An asparagine on one of the target's helices sits at the heart of this site, a polar side chain among methionine, tyrosine and isoleucine, with a lysine on the preceding loop and an aspartate farther along the helix. The target is the DNA/RNA-binding protein Alba from a Candidatus Bathyarchaeota archaeon, and the binder is a nanobody. All structures and binding effects here are computed, and none is an experimental result.

Target sequence: MSSNLSENDTVLVGKKPLMNYVIACLTLFDSNISPIKVKARGLAISRAVDAVELLRRAFIKDLKIKIISTDTLMFTKRSGIDRSISTIEIVISKPDTR

Starting nanobody, numbered sequentially rather than by an antibody scheme: QVQLVESGGGLVQAGGSLRLSCAASGFTVSNAVMHWYRQAPGKEREWVAAIYGRRGSTHYADSVKGRFTISRDNAKNTVYLQMNSLKPEDTAVYYCNVVRIIGGIPFDDYWGQGTQVTVSS

In silico complex, binder last:
């Protein structure tokens, strides 16, 4: 299958070292995948912003940040305990190559 | 099974050179994103260098640019870190790290056990 997952343009930021996420973005761009989505939830939101800003500052000076959106992920365990977590999605693209 | 084995660490005087090796098994290094990290006592782990892609694209931390070179030998399935002009600040345990990206989700994040580099003044 040429596109075996709907998430092939997405970097999910978690607890791994920051540079792993920065380089992940670069690998996607090097594969001509653009725009890409950088997503995180909860405490990882700060790391996602850090990764995008470091990518722009140190690697792709003209990186385009197209959309920043936030949301809430709600879920309830069968025990009736409600949980919610904040989410972020940052859509970025390579600059135009002229 | 994915395995990473670092070697080549040791004691060296400032200004000297060392070459670290990371022998990999269970995957092909040319198909992965390979990193070197280091951790000095009492400090957070610090990214040093990465190599990835068919062209072998490389990136370096500012603190090591011009002094360190990451490379790979696909026939030996091994990644190297050539460290020149070593400084006491380079003293750390050096770790090899592999990350596979599937749909942007990091999988198979493996670390070696590390190799000690000590730079004496």
């Amino acid at each position: 299958m040429s596109s075996n997952l709907s998430e092939n343009d997405t970097v999910l930021v978690g607890k791994k070292p920051l540079m792993n996420y920065v380089i992940a973005c670069l690998t996607l761009f090097d594969s001509n995948i653009s725009p890409i989505k950088v997503k995180a939830r909860g405490l990882a939101i700060s790391r996602a912003v850090d990764a995008v800003e470091l990518l722009r500052r140190a690697f792709i000076k003209d990186l385009k940040i197209k959309i920043i959106s936030t949301d809430t992920l709600m879920f309830t365990k069968r025990s009736g305990i409600d949980r919610s977590i904040s989410t972020i999605e940052i859509v970025i693209s390579k600059p135009d190559t002229r | 099974q994915v395995q990473l084995v670092e070697s080549g660490g040791g004691l060296v005087q400032a200004g000297g050179s060392l070459r670290l090796s990371c022998a990999a098994s269970g995957f092909t290094v040319s198909n992965a994103v390979m990193h070197w990290y280091r951790q000095a006592p009492g400090k957070e782990r610090e990214w040093v260098a990465a190599i990835y892609g068919r062209r072998g694209s490389t990136h370096y931390a500012d603190s090591v640019k011009g002094r360190f070179t990451i490379s790979r030998d696909n026939a030996k399935n091994t990644v190297y870190l050539q460290m020149n002009s070593l400084k006491p600040e380079d003293t750390a345990v050096y770790y090899c790290n592999v990350v596979r990206i599937i749909g942007g989700i990091p999988f198979d994040d493996y670390w070696g056990q590390g190799t000690q580099v000590t730079v004496s003044s």

At the outset, the binder's H35 and Y37 hydrogen-bond to that asparagine, N20. Its V33, A50, Y52 and H59 gather around the target's I23, while CDR3 reaches toward the target's L12, K16, Y21 and A24. Each mutant is made from the best design so far, the reference, and compared with it. Mutations are always in the binder.

## R55Y and N97T

R55 in CDR2 has no steady contact with the target, and N97 at the base of CDR3 grazes the target's N20. The pair is predicted to diminish binding, so the starting design remains the reference. Neither new residue holds a contact. The binder's D108 gains a salt bridge to K16, but its H35 loses both packing and a hydrogen bond with N20. Branched threonine may disturb the polar arrangement around that asparagine.

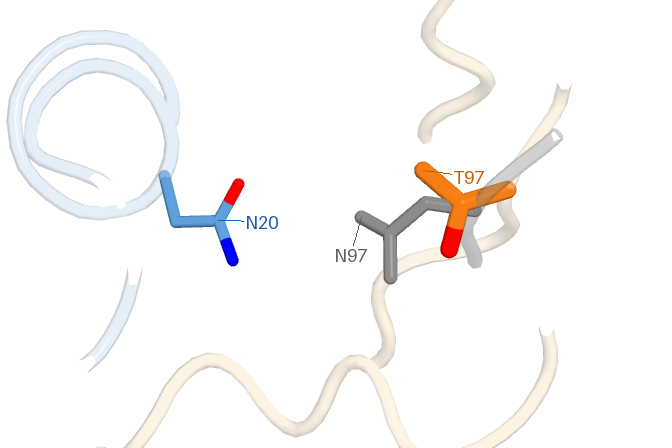
N97T beside the target's N20, with the old side chain gray, the new one orange and target residues blue. These views use one predicted model apiece and draw its polar contacts as dashes; the text goes by what most predictions agree on, which may be fewer bonds.

## I102L and P106E

Both positions are in CDR3, where I102 makes no lasting contact and P106 rests against the target's K16 and Y21. The predicted effect is strongly negative, and no reliable binding arrangement emerges. Glutamate might seem a good partner for K16, but it may fit poorly against the tyrosine ring, and either mutation could alter the loop's shape.

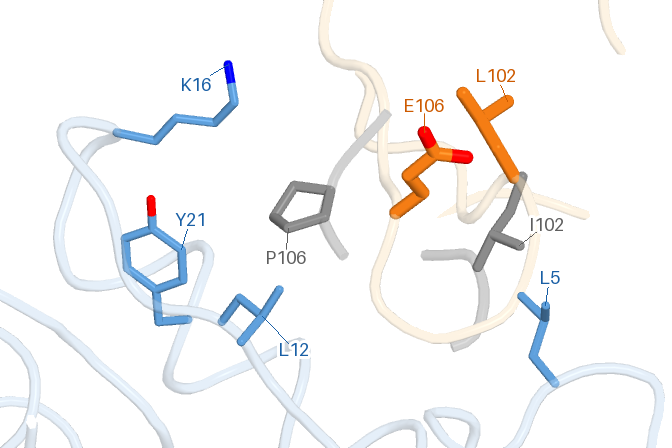
P106E and I102L laid onto the earlier pose, with the target's L5, L12, K16 and Y21.

## I102S and G103L

The binder's I102 is again changed, along with G103, which brushes the target's E7, N8 and T10. The calculation heavily disfavors this mutant and cannot place it with confidence. The old contacts are too slight to explain that. Possibly the loop needs the branched isoleucine or the flexible glycine to hold its shape.

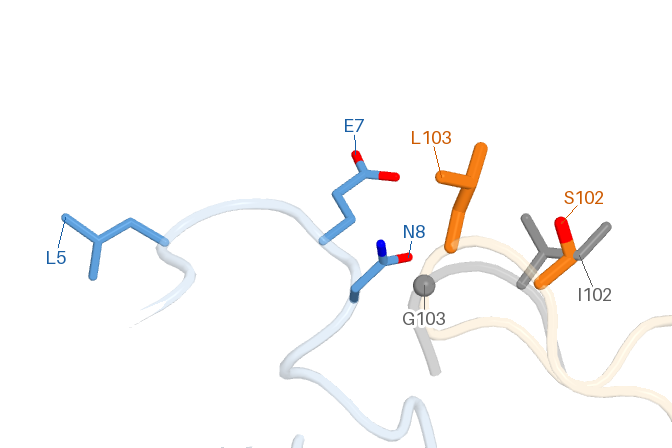
G103L and I102S near the target's L5, E7 and N8.

## I105V and P106V

In CDR3, I105 packs against the target's L12, and P106 against K16 and Y21. Together the valines are predicted to boost binding, and this mutant becomes the reference. V105 only skims L12, while V106 keeps the proline's partners. The gain appears nearby, where the binder's D108 now packs and forms a salt bridge with K16 and hydrogen-bonds to N20, although D109 stops packing on K16. Removing the proline ring may let the loop settle differently while keeping a nonpolar group against Y21.

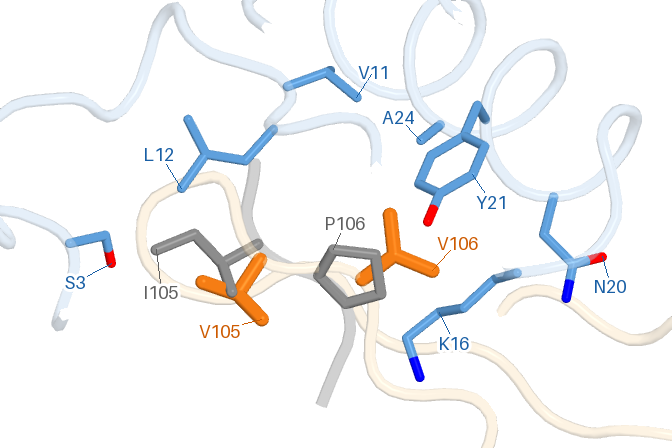
P106V and I105V among the target's L12, K16, N20, Y21 and A24.

## Y52F and N97L

Y52 in CDR2 lies across the target's I23, L26, T27 and D30, and N97 now hydrogen-bonds to N20. Here the predicted effect is negative. F52 covers the same surface as tyrosine, but L97 cannot make the hydrogen bond and scarcely reaches N20. The binder's H35 again lets go of N20, and G104 loses a backbone hydrogen bond to L12. As with N97T, the polar contacts around N20 are the likely casualty, though the missing tyrosine hydroxyl may contribute.

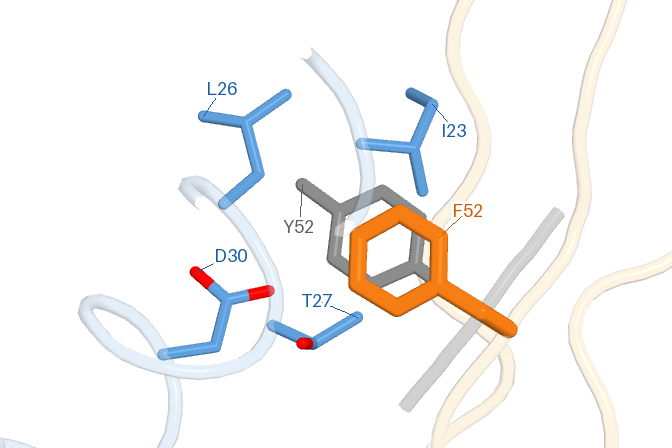
Y52F against the target's I23, L26, T27 and D30.

## I102L and D108G

I102 still has no stable partner, whereas D108 packs and pairs with the target's K16 and hydrogen-bonds to N20. Binding is predicted to diminish sharply, with no trustworthy model of the complex. Glycine removes the carboxylate behind those polar contacts, which is a plausible cause. However, every mutant that changes I102 has ended this way, so D108G cannot take the blame alone.

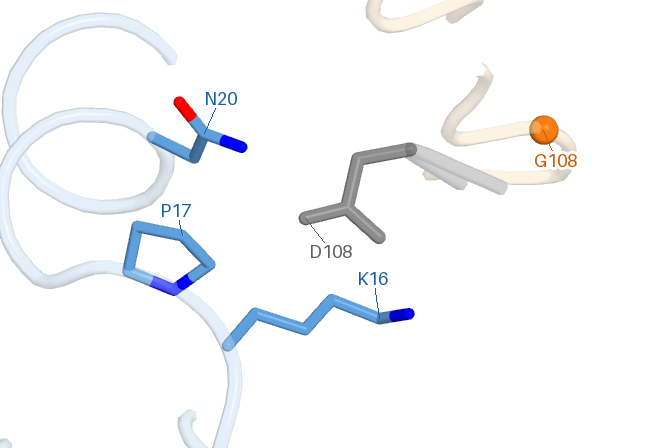
D108G laid onto the earlier pose, beside the target's K16, P17 and N20.

## Y52E and V105P

Y52 covers the target helix from I23 to D30, and V105 lightly touches L12. This combination is strongly disfavored by the calculation, which finds no dependable placement for it. Glutamate would put a negative charge on a largely nonpolar patch and close to D30, while proline would restrict the CDR3 backbone. Either could be enough.

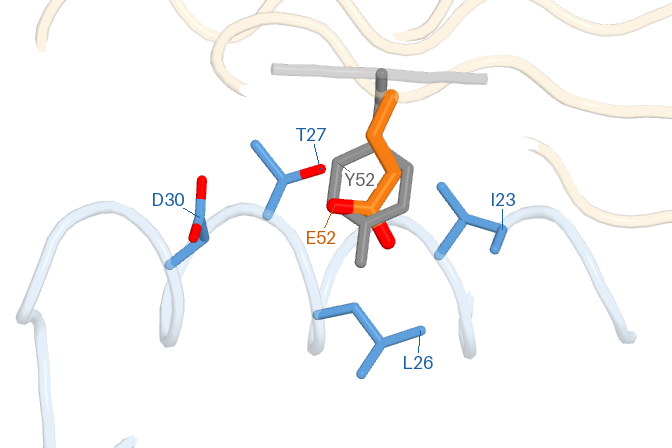
Y52E with the target's I23, L26, T27 and D30.

## H59K and G103L

The binder's H59, in CDR2, packs against the target's I23, L26 and F59, and G103 grazes E7 and L12. The calculation favors this mutant, making it the new reference. K59 keeps the histidine's partners, presumably laying its methylene chain on them with the charged tip toward solvent. L103 only brushes L5 and E7, so the contacts do not explain the gain. Since leucine is accepted here, I102S looks the likelier culprit in the earlier G103L mutant, although the loop has changed since.

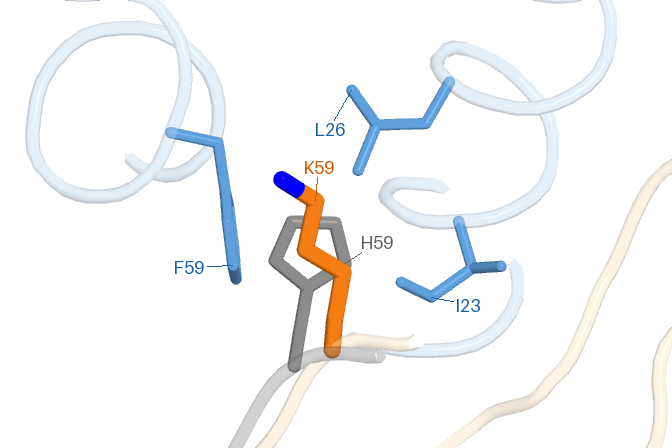
H59K against the target's I23, L26 and F59.

## R54N and L103M

R54 in CDR2 just reaches the target's D30, and L103 has glancing contact with L5 and E7. Predicted binding is essentially unchanged, and the reference stays. N54 has no steady partner, and M103 skims E7 and N8. Both positions seem peripheral enough to absorb these changes.

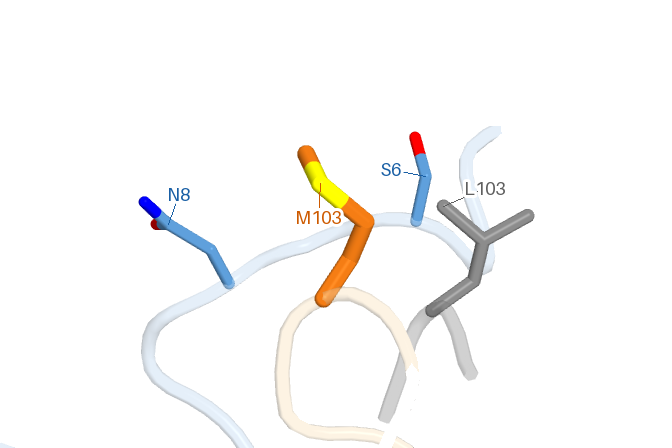
L103M near the target's S6 and N8, with the old binder laid onto the new pose.

## Y52M and S57K

In CDR2, Y52 spans the target's I23, L26, T27 and D30, and S57 hydrogen-bonds to D30. These mutations are predicted to diminish binding. K57 does form a salt bridge with D30, but M52 no longer packs on that aspartate, and the binder's V33 loses I23 and T27. An exposed ion pair probably cannot repay the loss of a broad, rigid ring that helps seat its neighbors.

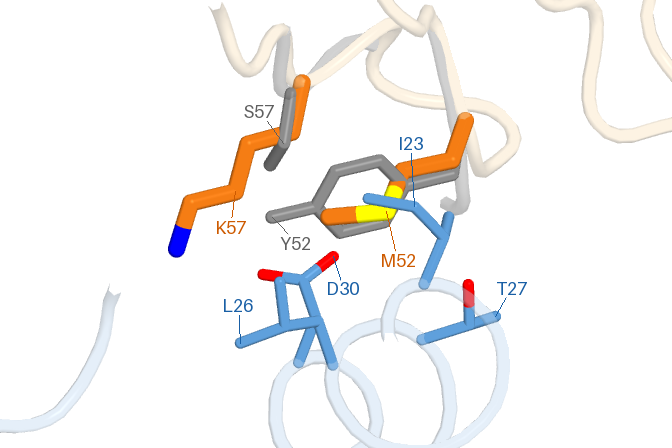
Y52M and S57K along the target's I23, L26, T27 and D30.

## H35W and Y52L

H35 in CDR1 hydrogen-bonds to the target's N20 and packs on N20 and I23, while Y52 covers the helix beyond. The predicted effect is negative and large. The nanobody shifts, leaving W35 against I23 and the target's F59, and L52 barely reaching L26 and D30. The binder's Y37 loses P17 and its hydrogen bond to N20, and A50 loses I23. Tryptophan is probably too bulky for this central position, and leucine too short to stand in for the ring.

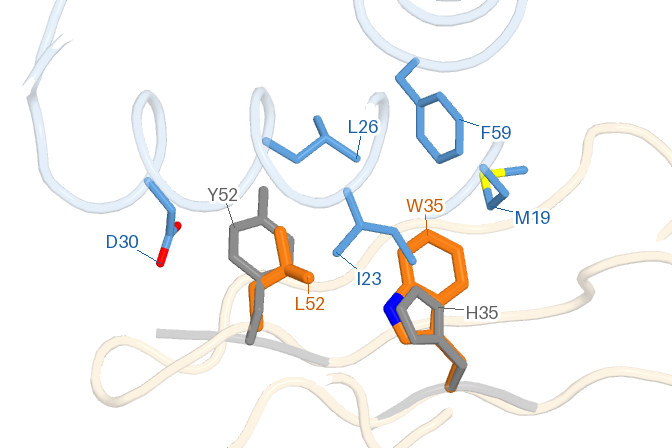
H35W and Y52L near the target's M19, I23, L26, D30 and F59, with the old binder laid onto the new pose.

## H35V and K59M

H35 bridges the target's N20 and I23, and K59 lies on I23, L26 and the target's F59. The calculation disfavors the pair. M59 preserves the lysine's packing, but V35 keeps only I23. The binder's Y52 also loses I23 and T27, and S57 its hydrogen bond to D30. The likelier cause is at position 35, where histidine offers both a suitable size and a polar partner for N20.

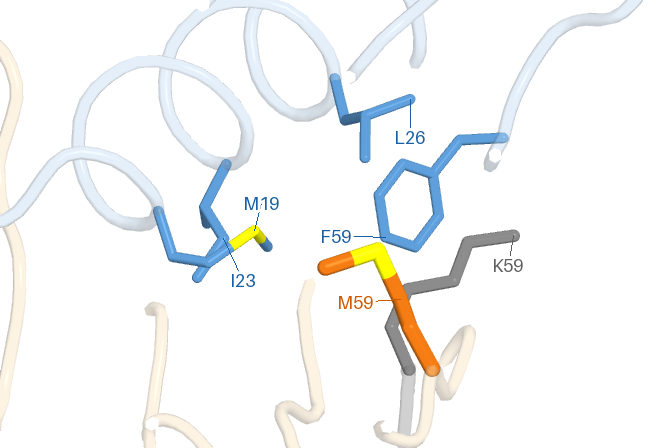
K59M beside the target's M19, I23, L26 and F59.

## N97D and L103N

N97 hydrogen-bonds to the target's N20, and L103 skims L5 and E7. This mutant is predicted to diminish binding substantially. Yet D97 keeps the hydrogen bond and adds a salt bridge to K16, while N103 brushes N4, E7 and N8. The binder's D109 loses its own salt bridge to K16, and S57 its bond to D30. Another carboxylate near D108 and D109 may simply compete for the lysine, and is costly to bury.

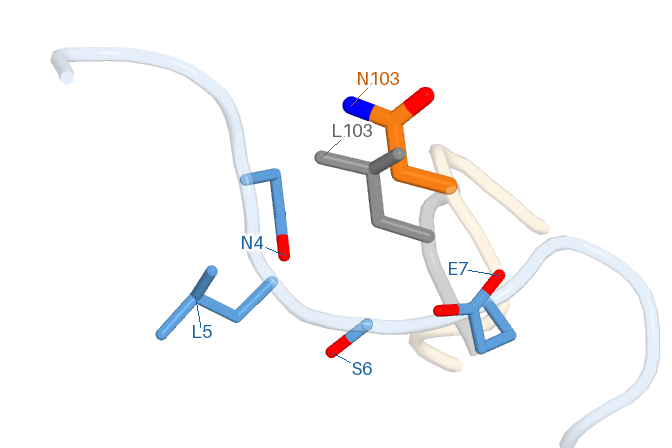
L103N near the target's N4, L5, S6 and E7.

## L103G and V105I

Both residues make only light contact, L103 with the target's L5 and E7, and V105 with L12. The predicted effect is positive, and this mutant takes over as the reference. Both mutations restore starting residues, but the loop now sits differently. G103 grazes N8, and I105, originally on L12, packs against A24 and L28 and makes a backbone hydrogen bond to S6. The binder's F107 gains N20 as I101 leaves A24. With valine at 106, the flexible glycine may let the larger isoleucine reach this nonpolar patch.

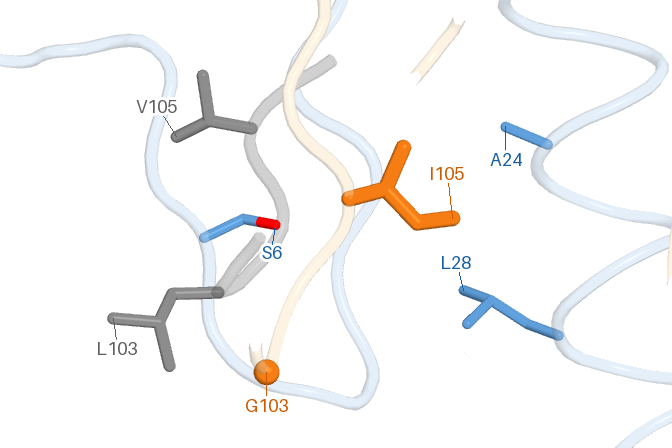
V105I and L103G with the target's S6, A24 and L28, the old binder laid onto the new pose.

## G104N and I105F

G104 brushes the target's S6 and N8, while I105 bonds to S6 and packs on A24 and L28. The calculation comes out strongly against this mutant. N104 packs on E7, and F105 lies on L12 instead of the isoleucine's partners. The binder's F107 also loses V11 and A24. The ring may be too large for the patch, or the loop may need glycine at 104 to turn toward it.

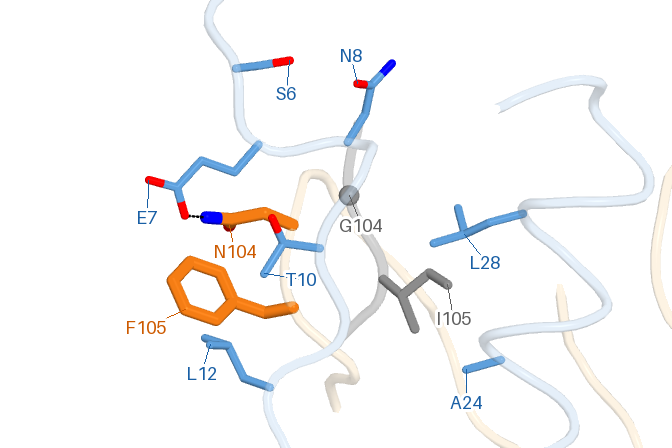
I105F and G104N among the target's S6, E7, N8, L12, A24 and L28.

## K59L and V99T

K59 rests on the target's I23, L26 and F59, and V99 in CDR3 packs against N20. A large drop in binding is predicted. The nanobody moves, L59 loses L26, and T99 hydrogen-bonds to N20. The binder's V106 returns to K16 and Y21, but I105 gives up S6 and A24, and V33 loses T27. Branched leucine may lack the reach of lysine or methionine, and the new hydroxyl may pull the interface out of register.

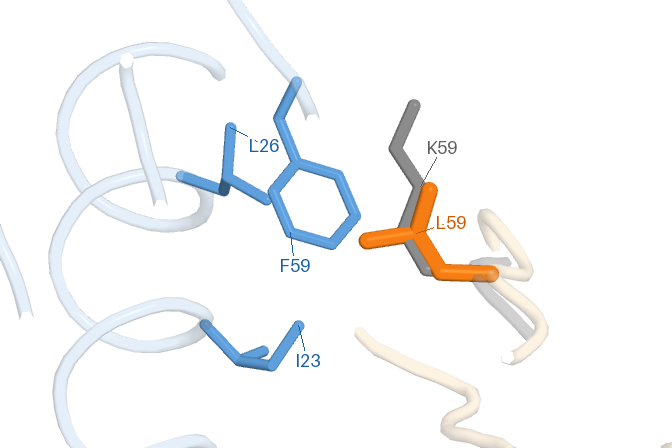
K59L against the target's I23, L26 and F59.

## What the predictions favor

The best design overall is the L103G and V105I mutant: QVQLVESGGGLVQAGGSLRLSCAASGFTVSNAVMHWYRQAPGKEREWVAAIYGRRGSTKYADSVKGRFTISRDNAKNTVYLQMNSLKPEDTAVYYCNVVRIIGGIVFDDYWGQGTQVTVSS

It differs from the start only by H59K and P106V, neither tested alone, yet its predicted binding is far better and its interface is modelled with confidence. V106 itself has no steady contact in this design, which suggests that it acts through loop shape.

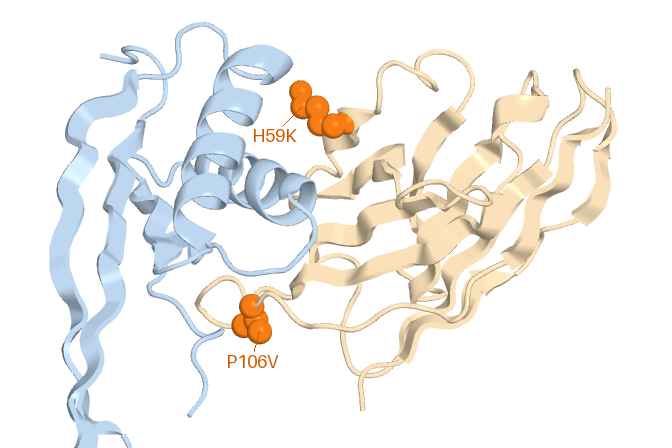
The final complex, with the target pale blue, the binder pale orange and side chains that differ from the start as orange spheres.

Because mutations came in pairs, preferences at single positions are inferences. Around the target's N20, the predictions favor neutral hydrogen-bonding partners, the binder's H35, Y37 and N97, with nonpolar V99 alongside. Along the helix from I23 to D30, they favor a tyrosine ring at 52, supported by V33, W47 and A50, with S57 bonding to D30 and a long lysine at 59.

In CDR3, they favor I105 against the target's A24 and L28, valine at 106, and F107 against V11, N20, Y21 and A24, with glycines at 103 and 104. D109 supplies the negative charge for K16, and D108 is best retained, while Y37 and W111 cover P17.

The changes to avoid are bulky or nonpolar replacements at 35, nonpolar or acidic ones at 97, loss of the tyrosine at 52, and proline or an aromatic ring at 105. I102 is also best left alone, despite having no steady contact. A new salt bridge or hydrogen bond does not improve predicted binding in these mutants when it comes at the expense of established contacts.